# Side-chain preferences of a minibinder against FliW

The target was the flagellin level sensor protein FliW from *Malaciobacter mytili*: MYIVKMPILGFDNNKNMNISKLDKNFAILQINEETNMHLLDSIAIKNLEIDIEDNFSKELELENTSHISIYFSIVINNPVSKSVVNLTAPIIVNEDKKLLGQYIINQPMKAMFLTMDELNTL

The starting design was a minibinder of 67 residues: SYKELYYLAAVAGQLFQKYGFVSRELADIGEEIVLEVVKMPGLTSEEKYEIVKKRLEKAIEEKKKKQ

Predicted structure:
Amino acid sequence: MYIVKMPILGFDNNKNMNISKLDKNFAILQINEETNMHLLDSIAIKNLEIDIEDNFSKELELENTSHISIYFSIVINNPVSKSVVNLTAPIIVNEDKKLLGQYIINQPMKAMFLTMDELNTL
Amino acid sequence: SYKELYYLAAVAGQLFQKYGFVSRELADIGEEIVLEVVKMPGLTSEEKYEIVKKRLEKAIEEKKKKQ
């Protein structure tokens, strides 16, 4: 169970959520009993660089030694290579303290949305 | 700023999640809507949120009708 420090867009009233790993690349964010969201673990994306702003890091209690996970929302398609990833609002997780928050990117990104096969060409 | 732009992109991404229906073409339409709306003067973030949502929902429904 994770405590939500910065709200997931549209779910401001959901203060606790759970993340269930499906495999090394994919997870499910369980927002509440009725709503979940597929996630792509950032380990699946090569050459990804995201600067997390200081105020966000403080709220998530991030330290240099913290174990963090970075997830992106994904809509699964068939085939999975055509799944579409939203790169603009990752969910950042402090795995040590069980805190999460949604971070809105504030730096130039290559794109807002990419398919999984487009991500492989980064 | 990038923050407002990507906030609106996150709104679009959430709608794709809600409807469970997105293609390369629909993702491109969503990006175009976001780029147009972010530039609109004299609107609050909430107003821009609602415009993106309304326009994208219409585009999603139009794509569903052509299936």
């Amino acid at each position: 169970m994770y405590i939500v420090k910065m709200p997931i867009l549209g779910f401001d009233n959901n203060k606790n959520m759970n993340i269930s790993k499906l495999d090394k690349n994919f997870a499910i964010l369980q927002i509440n009993e009725e709503t979940n969201m597929h996630l792509l673990d950032s380990i699946a994306i090569k050459n990804l660089e995201i600067d997390i702003e200081d105020n966000f890091s403080k709220e998530l209690e991030l330290e240099n030694t913290s174990h963090i996970s970075i997830y992106f929302s994904i809509v699964i398609n068939n085939p999975v290579s055509k799944s579409v990833v939203n790169l603009t609002a990752p969910i950042i997780v402090n795995e040590d303290k069980k805190l999460l928050g949604q971070y809105i990117i504030n730096q130039p990104m290559k794109a807002m949305f990419l398919t999984m096969d487009e991500l492989n060409t980064l | 700023s990038y923050k407002e732009l990507y906030y609106l992109a996150a709104v679009a991404g959430q709608l794709f999640q809600k409807y469970g229906f997105v293609s390369r073409e629909l993702a491109d339409i969503g990006e175009e809507i976001v780029l147009e709306v972010v530039k609109m003067p004299g609107l609050t973030s909430e107003e821009k949120y609602e415009i993106v949502k309304k326009r994208l929902e219409k585009a999603i429904e139009e794509k569903k009708k052509k299936q």

The first helix of the binder lay across target loops that included L9, T88 and the stretch from I104 to M112. The binder loop that followed met target V75, N77 and V84, and the second helix faced target M112, F113 and E118. All structures and binding outcomes described here were computational estimates, and none was measured. In each step, replacements were made in the best design so far, the incumbent, and the result was compared with it.

## The helices around target M112 and F113

The first step, E31->Y in the second helix, made the modelled interaction much weaker. Tyrosine rested against target M112 as glutamate had, but binder L35 lost its contact with that methionine, and binder Q14 lost a hydrogen bond to the backbone of target L9. The ring may have disturbed the neighbouring packing, or the acidic group may itself have mattered.

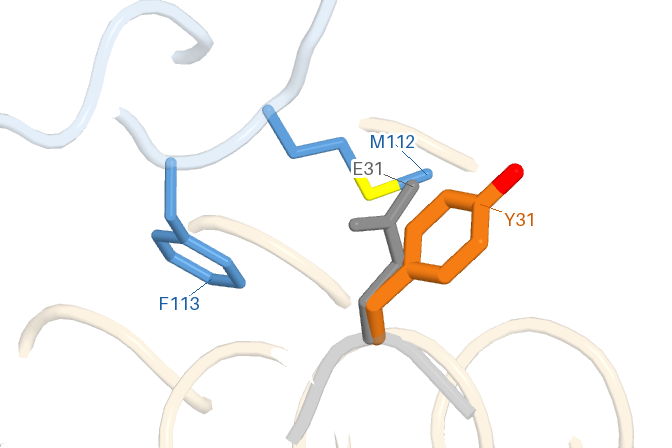
E31->Y beside target M112 and F113, with the old side chain in gray, the new one in orange and target residues in blue. The close-ups each come from a single predicted structure, whose polar contacts are dashed; the description keeps to bonds found in a majority of the models.

A27->G, in the same helix, had a negative predicted effect. The alanine methyl group had sat against target F113, which glycine hardly reached, and hydrogen bonds from binder Y6 to target T88 and binder R24 to target F113 disappeared. Glycine both removes a nonpolar surface and makes a helix more flexible, and either could have contributed.

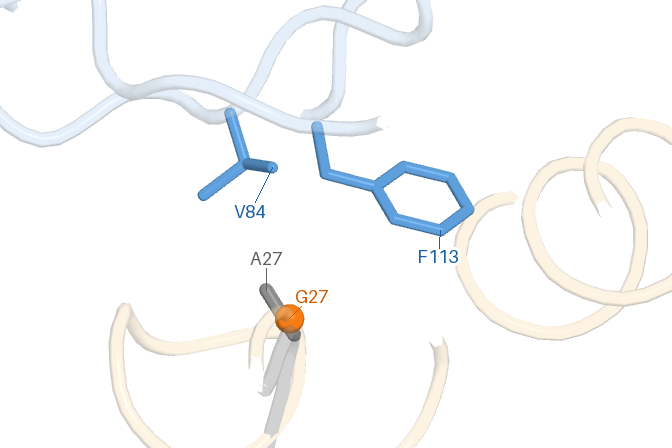
A27->G with target V84 and F113.

With Y6->V, in the first helix, the modelled interaction became far weaker. Tyrosine had lain among target T88, I105, M109 and M112 and hydrogen-bonded to the M109 backbone. Valine touched target T88, I104 and I105 but neither methionine. New hydrogen bonds from binder Y2 and A10 did not compensate, suggesting that this pocket needed the reach of the aromatic side chain.

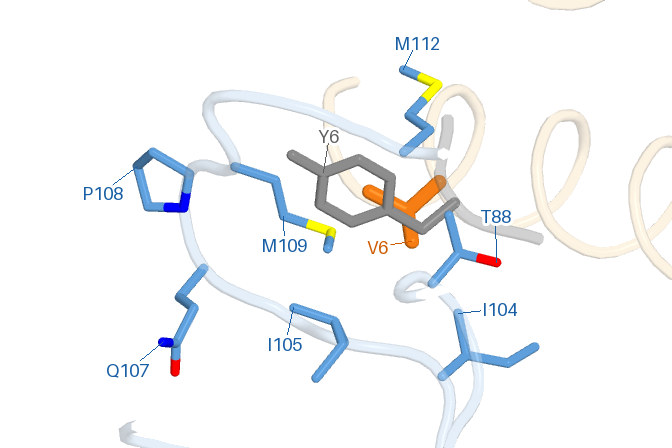
Y6->V among target T88, I104, I105, M109 and M112.

## The patch at target F11 and M37

Q17->F, further along the first helix, strengthened the modelled interaction and was carried forward. Glutamine had touched target V75 and hydrogen-bonded to the backbone of target I74, whereas phenylalanine lay against target F11, T35, N36 and M37. Binder Y6 and Q14 each gave up a hydrogen bond as well. Burying a ring beside aromatic and methionine side chains apparently outweighed these polar losses.

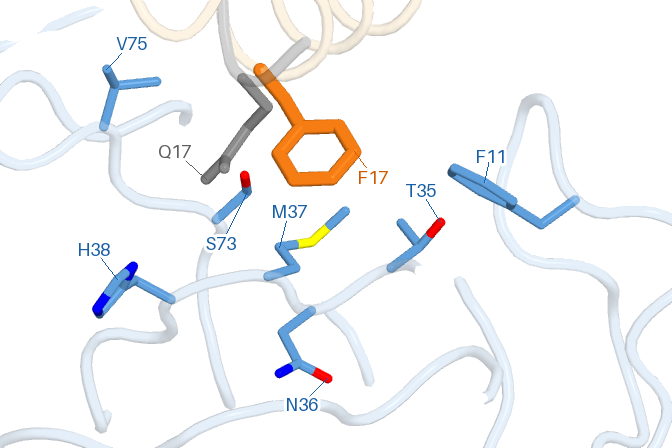
Q17->F with target F11, T35, N36, M37 and V75.

## The charged positions of the second helix

The predicted effect of E31->K on the new incumbent was negative. Lysine preserved the contact with target M112, but binder A27 no longer lay against target F113. Since tyrosine had also kept the methionine contact and fared badly, touching M112 was evidently insufficient, and the charge or shape of glutamate probably mattered.

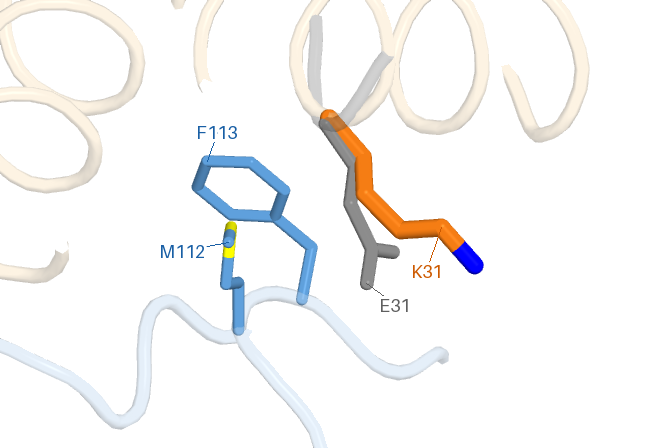
E31->K beside target M112 and F113.

The replacement R24->V weakened the modelled interaction. Near the start of the second helix, arginine had extended to target E118 and formed a salt bridge. Valine, short and uncharged, only grazed target T115, and the contact between binder A27 and target F113 was again lost. Removal of the charge pair was the simplest explanation.

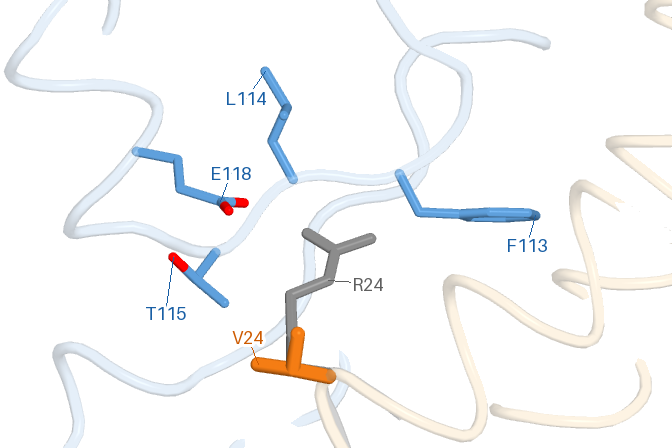
R24->V with target F113, L114, T115 and E118.

## The connecting loop and the surface around target L9

F21->N, in the loop between the two helices, left the modelled interaction essentially unchanged and was not adopted. Both residues made only marginal contact with target V75, which may explain why so different a side chain was tolerated. Binder A27 lost its contact with target F113 here too, so that loss alone was unlikely to account for the preceding two outcomes.

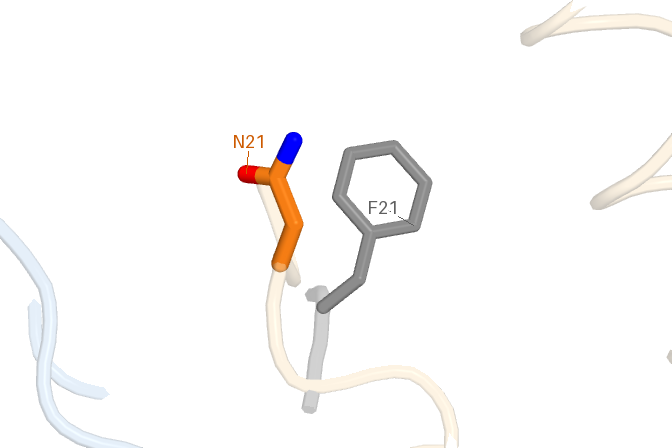
F21->N, with no target residue near enough to be drawn.

At the next loop position, V22->A had a positive predicted effect and entered the incumbent. Alanine retained valine's contacts with target V75 and V84 and its backbone hydrogen bond to target N77. Elsewhere, binder Q14 regained its bond to the backbone of target L9. A smaller side chain may have let the loop settle more easily, although the local contacts did not explain the gain.

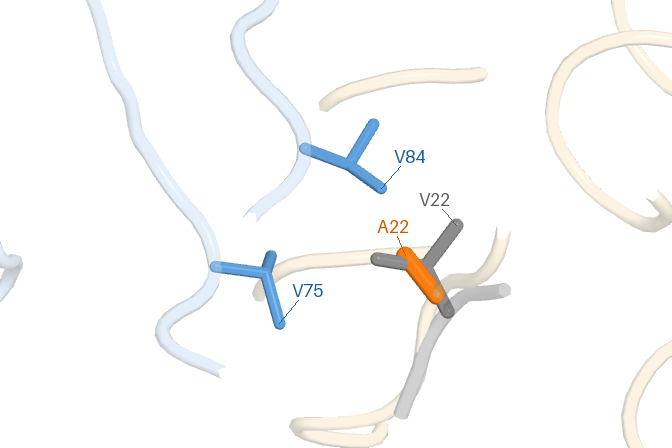
V22->A against target V75 and V84.

Q14->Y + S23->T made the modelled interaction stronger, and both replacements were kept. In the first helix, tyrosine gave up glutamine's hydrogen bond to the target L9 backbone but spread across L9, G10 and F11. In the loop, threonine brushed target V84 as lightly as serine had. Binder S1 and Y2 also gained hydrogen bonds to target N106. The broader aromatic contact was a plausible source of the gain, but the two replacements were not tested separately.

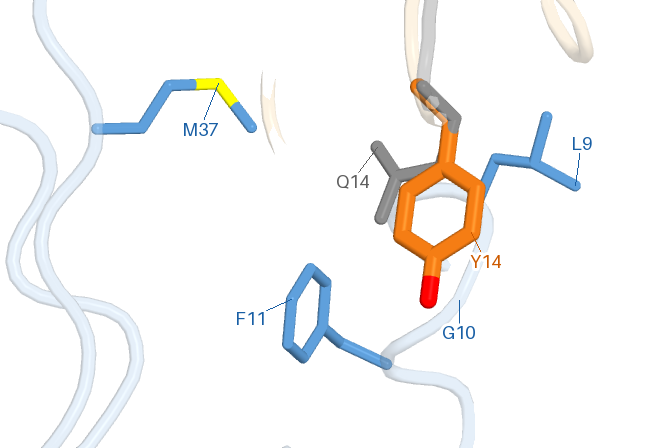
Q14->Y with target L9, G10, F11 and M37.

The step V11->T + L35->I gave a weaker modelled interaction. Valine in the first helix had rested on target L9, which the similarly sized but more polar threonine scarcely met. Isoleucine in the second helix maintained leucine's contact with target M112. The new bonds from binder S1 and Y2 to target N106 were lost. Poorer nonpolar cover of L9 may have been responsible, though an effect of the β-branched isoleucine could not be excluded.

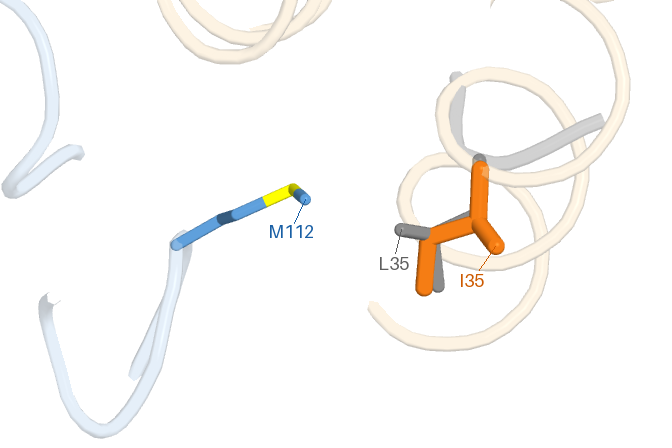
L35->I beside target M112.

## Binder positions 17 and 3 in the first helix

For F17->P, the predicted effect was strongly negative. Proline touched target M37 and V75 but abandoned the ring's contacts with target F11, T35 and N36. Binder V11 left target L9 and the bonds from binder S1 and Y2 to target N106 disappeared, while binder G13 and Y49 gained contacts with target S73 and L9, respectively. Proline lacks the amide hydrogen used in helical bonding, so distortion of the helix probably added to the cost of losing the ring.

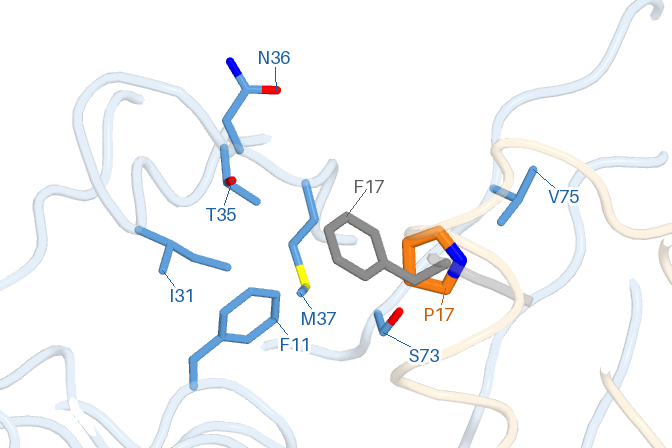
F17->P among target F11, T35, N36, M37 and V75.

Under K3->E + F17->Q, the modelled interaction grew weaker. Lysine had formed a salt bridge with target E53 and had both packed against and hydrogen-bonded to target I104 and N106. Glutamate, with the same charge as E53, made only glancing contact with target I104 to N106. Glutamine at position 17 touched target M37 and bonded to the N36 backbone but missed F11. Binder S1 and Y2 again lost their bonds to target N106. Either replacement could have caused the decline.

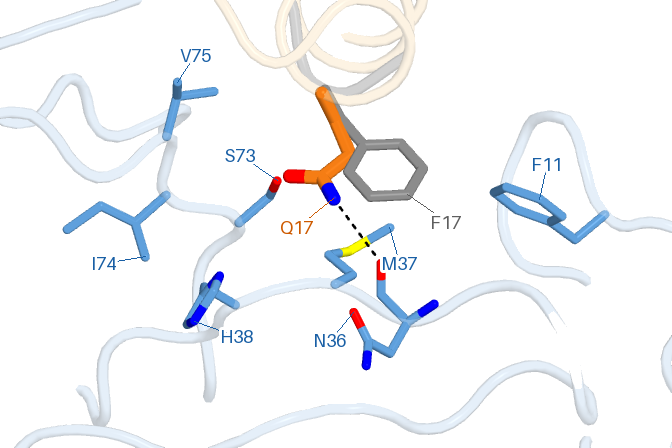
F17->Q with target F11, N36, M37 and V75.

F17->N, made alone, had a negative predicted effect. Asparagine formed a hydrogen bond to target S73 but retained none of the ring's packing, and the S1 and Y2 bonds at the binder's N-terminus were absent. Together with the glutamine and proline variants, this suggested that the patch rewarded a large nonpolar surface more than a hydrogen bond.

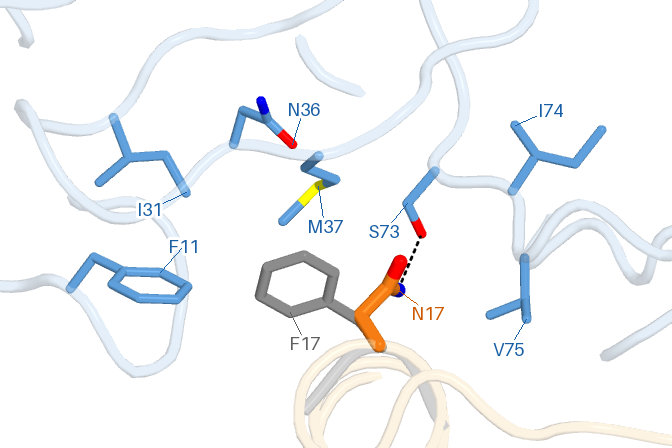
F17->N with target F11, N36, M37 and S73.

## The helical faces from target F113 to L9

T23->A + E31->I weakened the modelled interaction greatly. Position 23 in the binder loop stayed peripheral, with alanine skimming target N77 and V84. Isoleucine at position 31 kept the contact with target M112 and added F113, but binder K3 lost its hydrogen bond to the target I104 backbone, and the S1 and Y2 bonds also went. Although the replacements were confounded, the result agreed with the earlier evidence for glutamate at position 31.

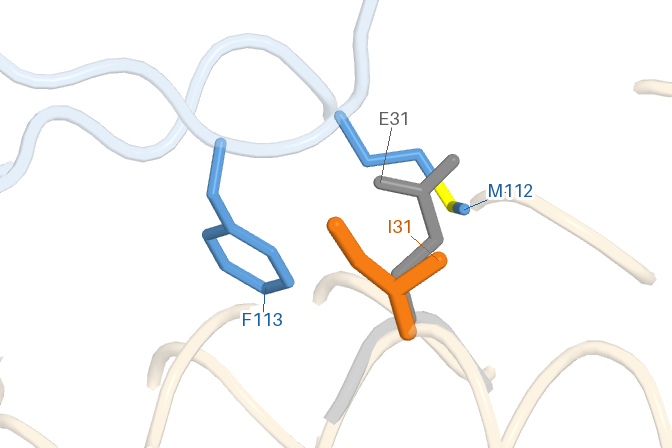
E31->I beside target M112 and F113.

Two replacements in the first helix, Y6->Q + F16->L, had a large negative predicted effect. Glutamine kept the contact with target I105 and bonded to the Q107 backbone, but lost tyrosine's contacts with target T88, M109 and M112. Leucine still met target F113, as phenylalanine had. Binder S1, Y2 and K3 lost hydrogen bonds, while binder R24 gained one to the target F113 backbone. The resemblance to Y6->V pointed towards position 6, without ruling out a cost at position 16.

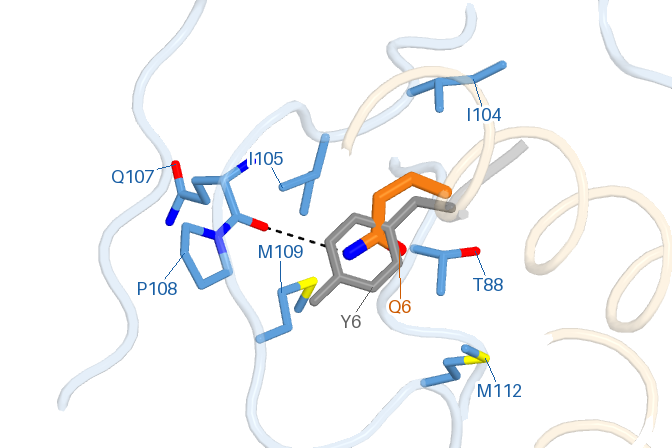
Y6->Q among target T88, I105, Q107, M109 and M112.

After Y14->E, the modelled interaction was weaker. Glutamate touched target L9 but no longer covered G10 and F11. Binder F17 and K18 picked up contacts with target I31 and F11, respectively, and the S1 and Y2 bonds were lost. Because binder T23 remained in place, this step supported a contribution from the tyrosine itself, probably through its flat ring lying along the target loop.

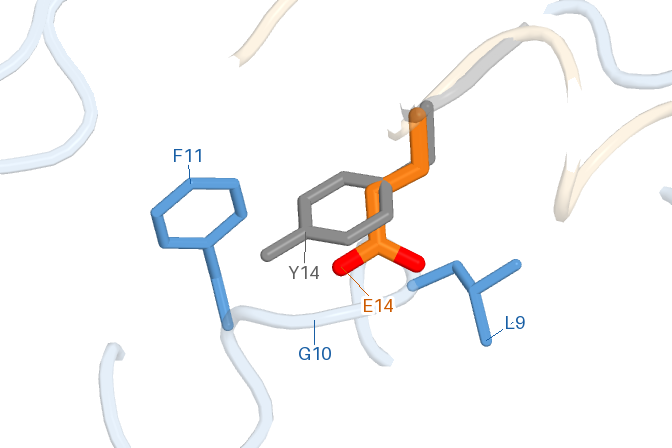
Y14->E with target L9, G10 and F11.

The predicted effect of A10->G + A27->I was negative. Glycine in the first helix lost alanine's backbone hydrogen bond to target T88 and only skirted target L9, N86 and A89. Isoleucine in the second helix reached target V84 as well as F113. Binder Y7 gained contact with target L9 and binder E31 with target F113, but binder S1, Y2 and K3 lost hydrogen bonds. A loosened first helix or crowding at position 27 could each have offset the added contacts.

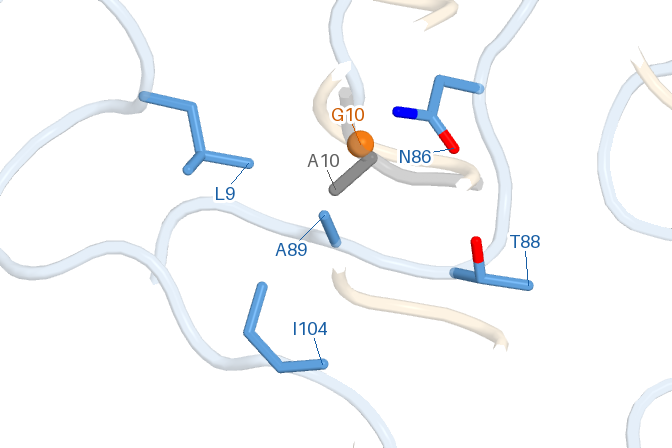
A10->G with target L9, N86, T88 and A89.

## The interface as a whole

The best design carried Q14->Y + Q17->F + V22->A + S23->T. Its interface was predicted with confidence, and its modelled interaction was far stronger than that of the starting design.

Its sequence was: SYKELYYLAAVAGYLFFKYGFATRELADIGEEIVLEVVKMPGLTSEEKYEIVKKRLEKAIEEKKKKQ

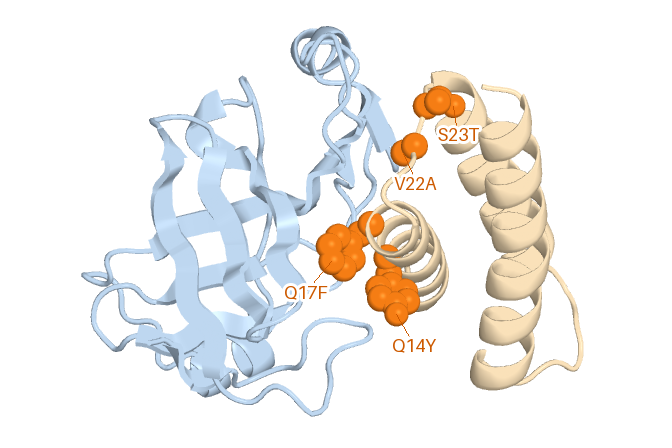
The whole final complex, with the target in pale blue, the binder in pale orange and the side chains that differ from the start as orange spheres.

The predictions favoured a first helix that presented aromatic side chains to separate parts of FliW. Binder Y6 occupied the site formed by target T88, I105, M109 and M112, binder Y14 covered target L9 to F11, and binder F17 lay against target F11 and T35 to M37. At positions 14 and 17, rings were preferred even at the expense of hydrogen bonds. Binder V11 on target L9 and binder F16 on target F113 extended this nonpolar face, although both were varied only in pairs. The bonds from binder S1 and Y2 to target N106 vanished with every later replacement, however distant, so their own contribution remained uncertain.

Around this face, the predictions favoured alanine at binder positions 22 and 27, arginine at 24 opposite target E118 and, less certainly, lysine at 3 opposite target E53. Designs with glutamate at binder position 31 outperformed every alternative tried, for reasons the contacts did not reveal, while positions 21 and 23 made little contact. The changes to avoid, on this computed evidence, were glycine or proline in the contacting helices, smaller or non-aromatic polar residues at positions 6, 14 and 17, and removal or reversal of the charges at positions 3, 24 and 31.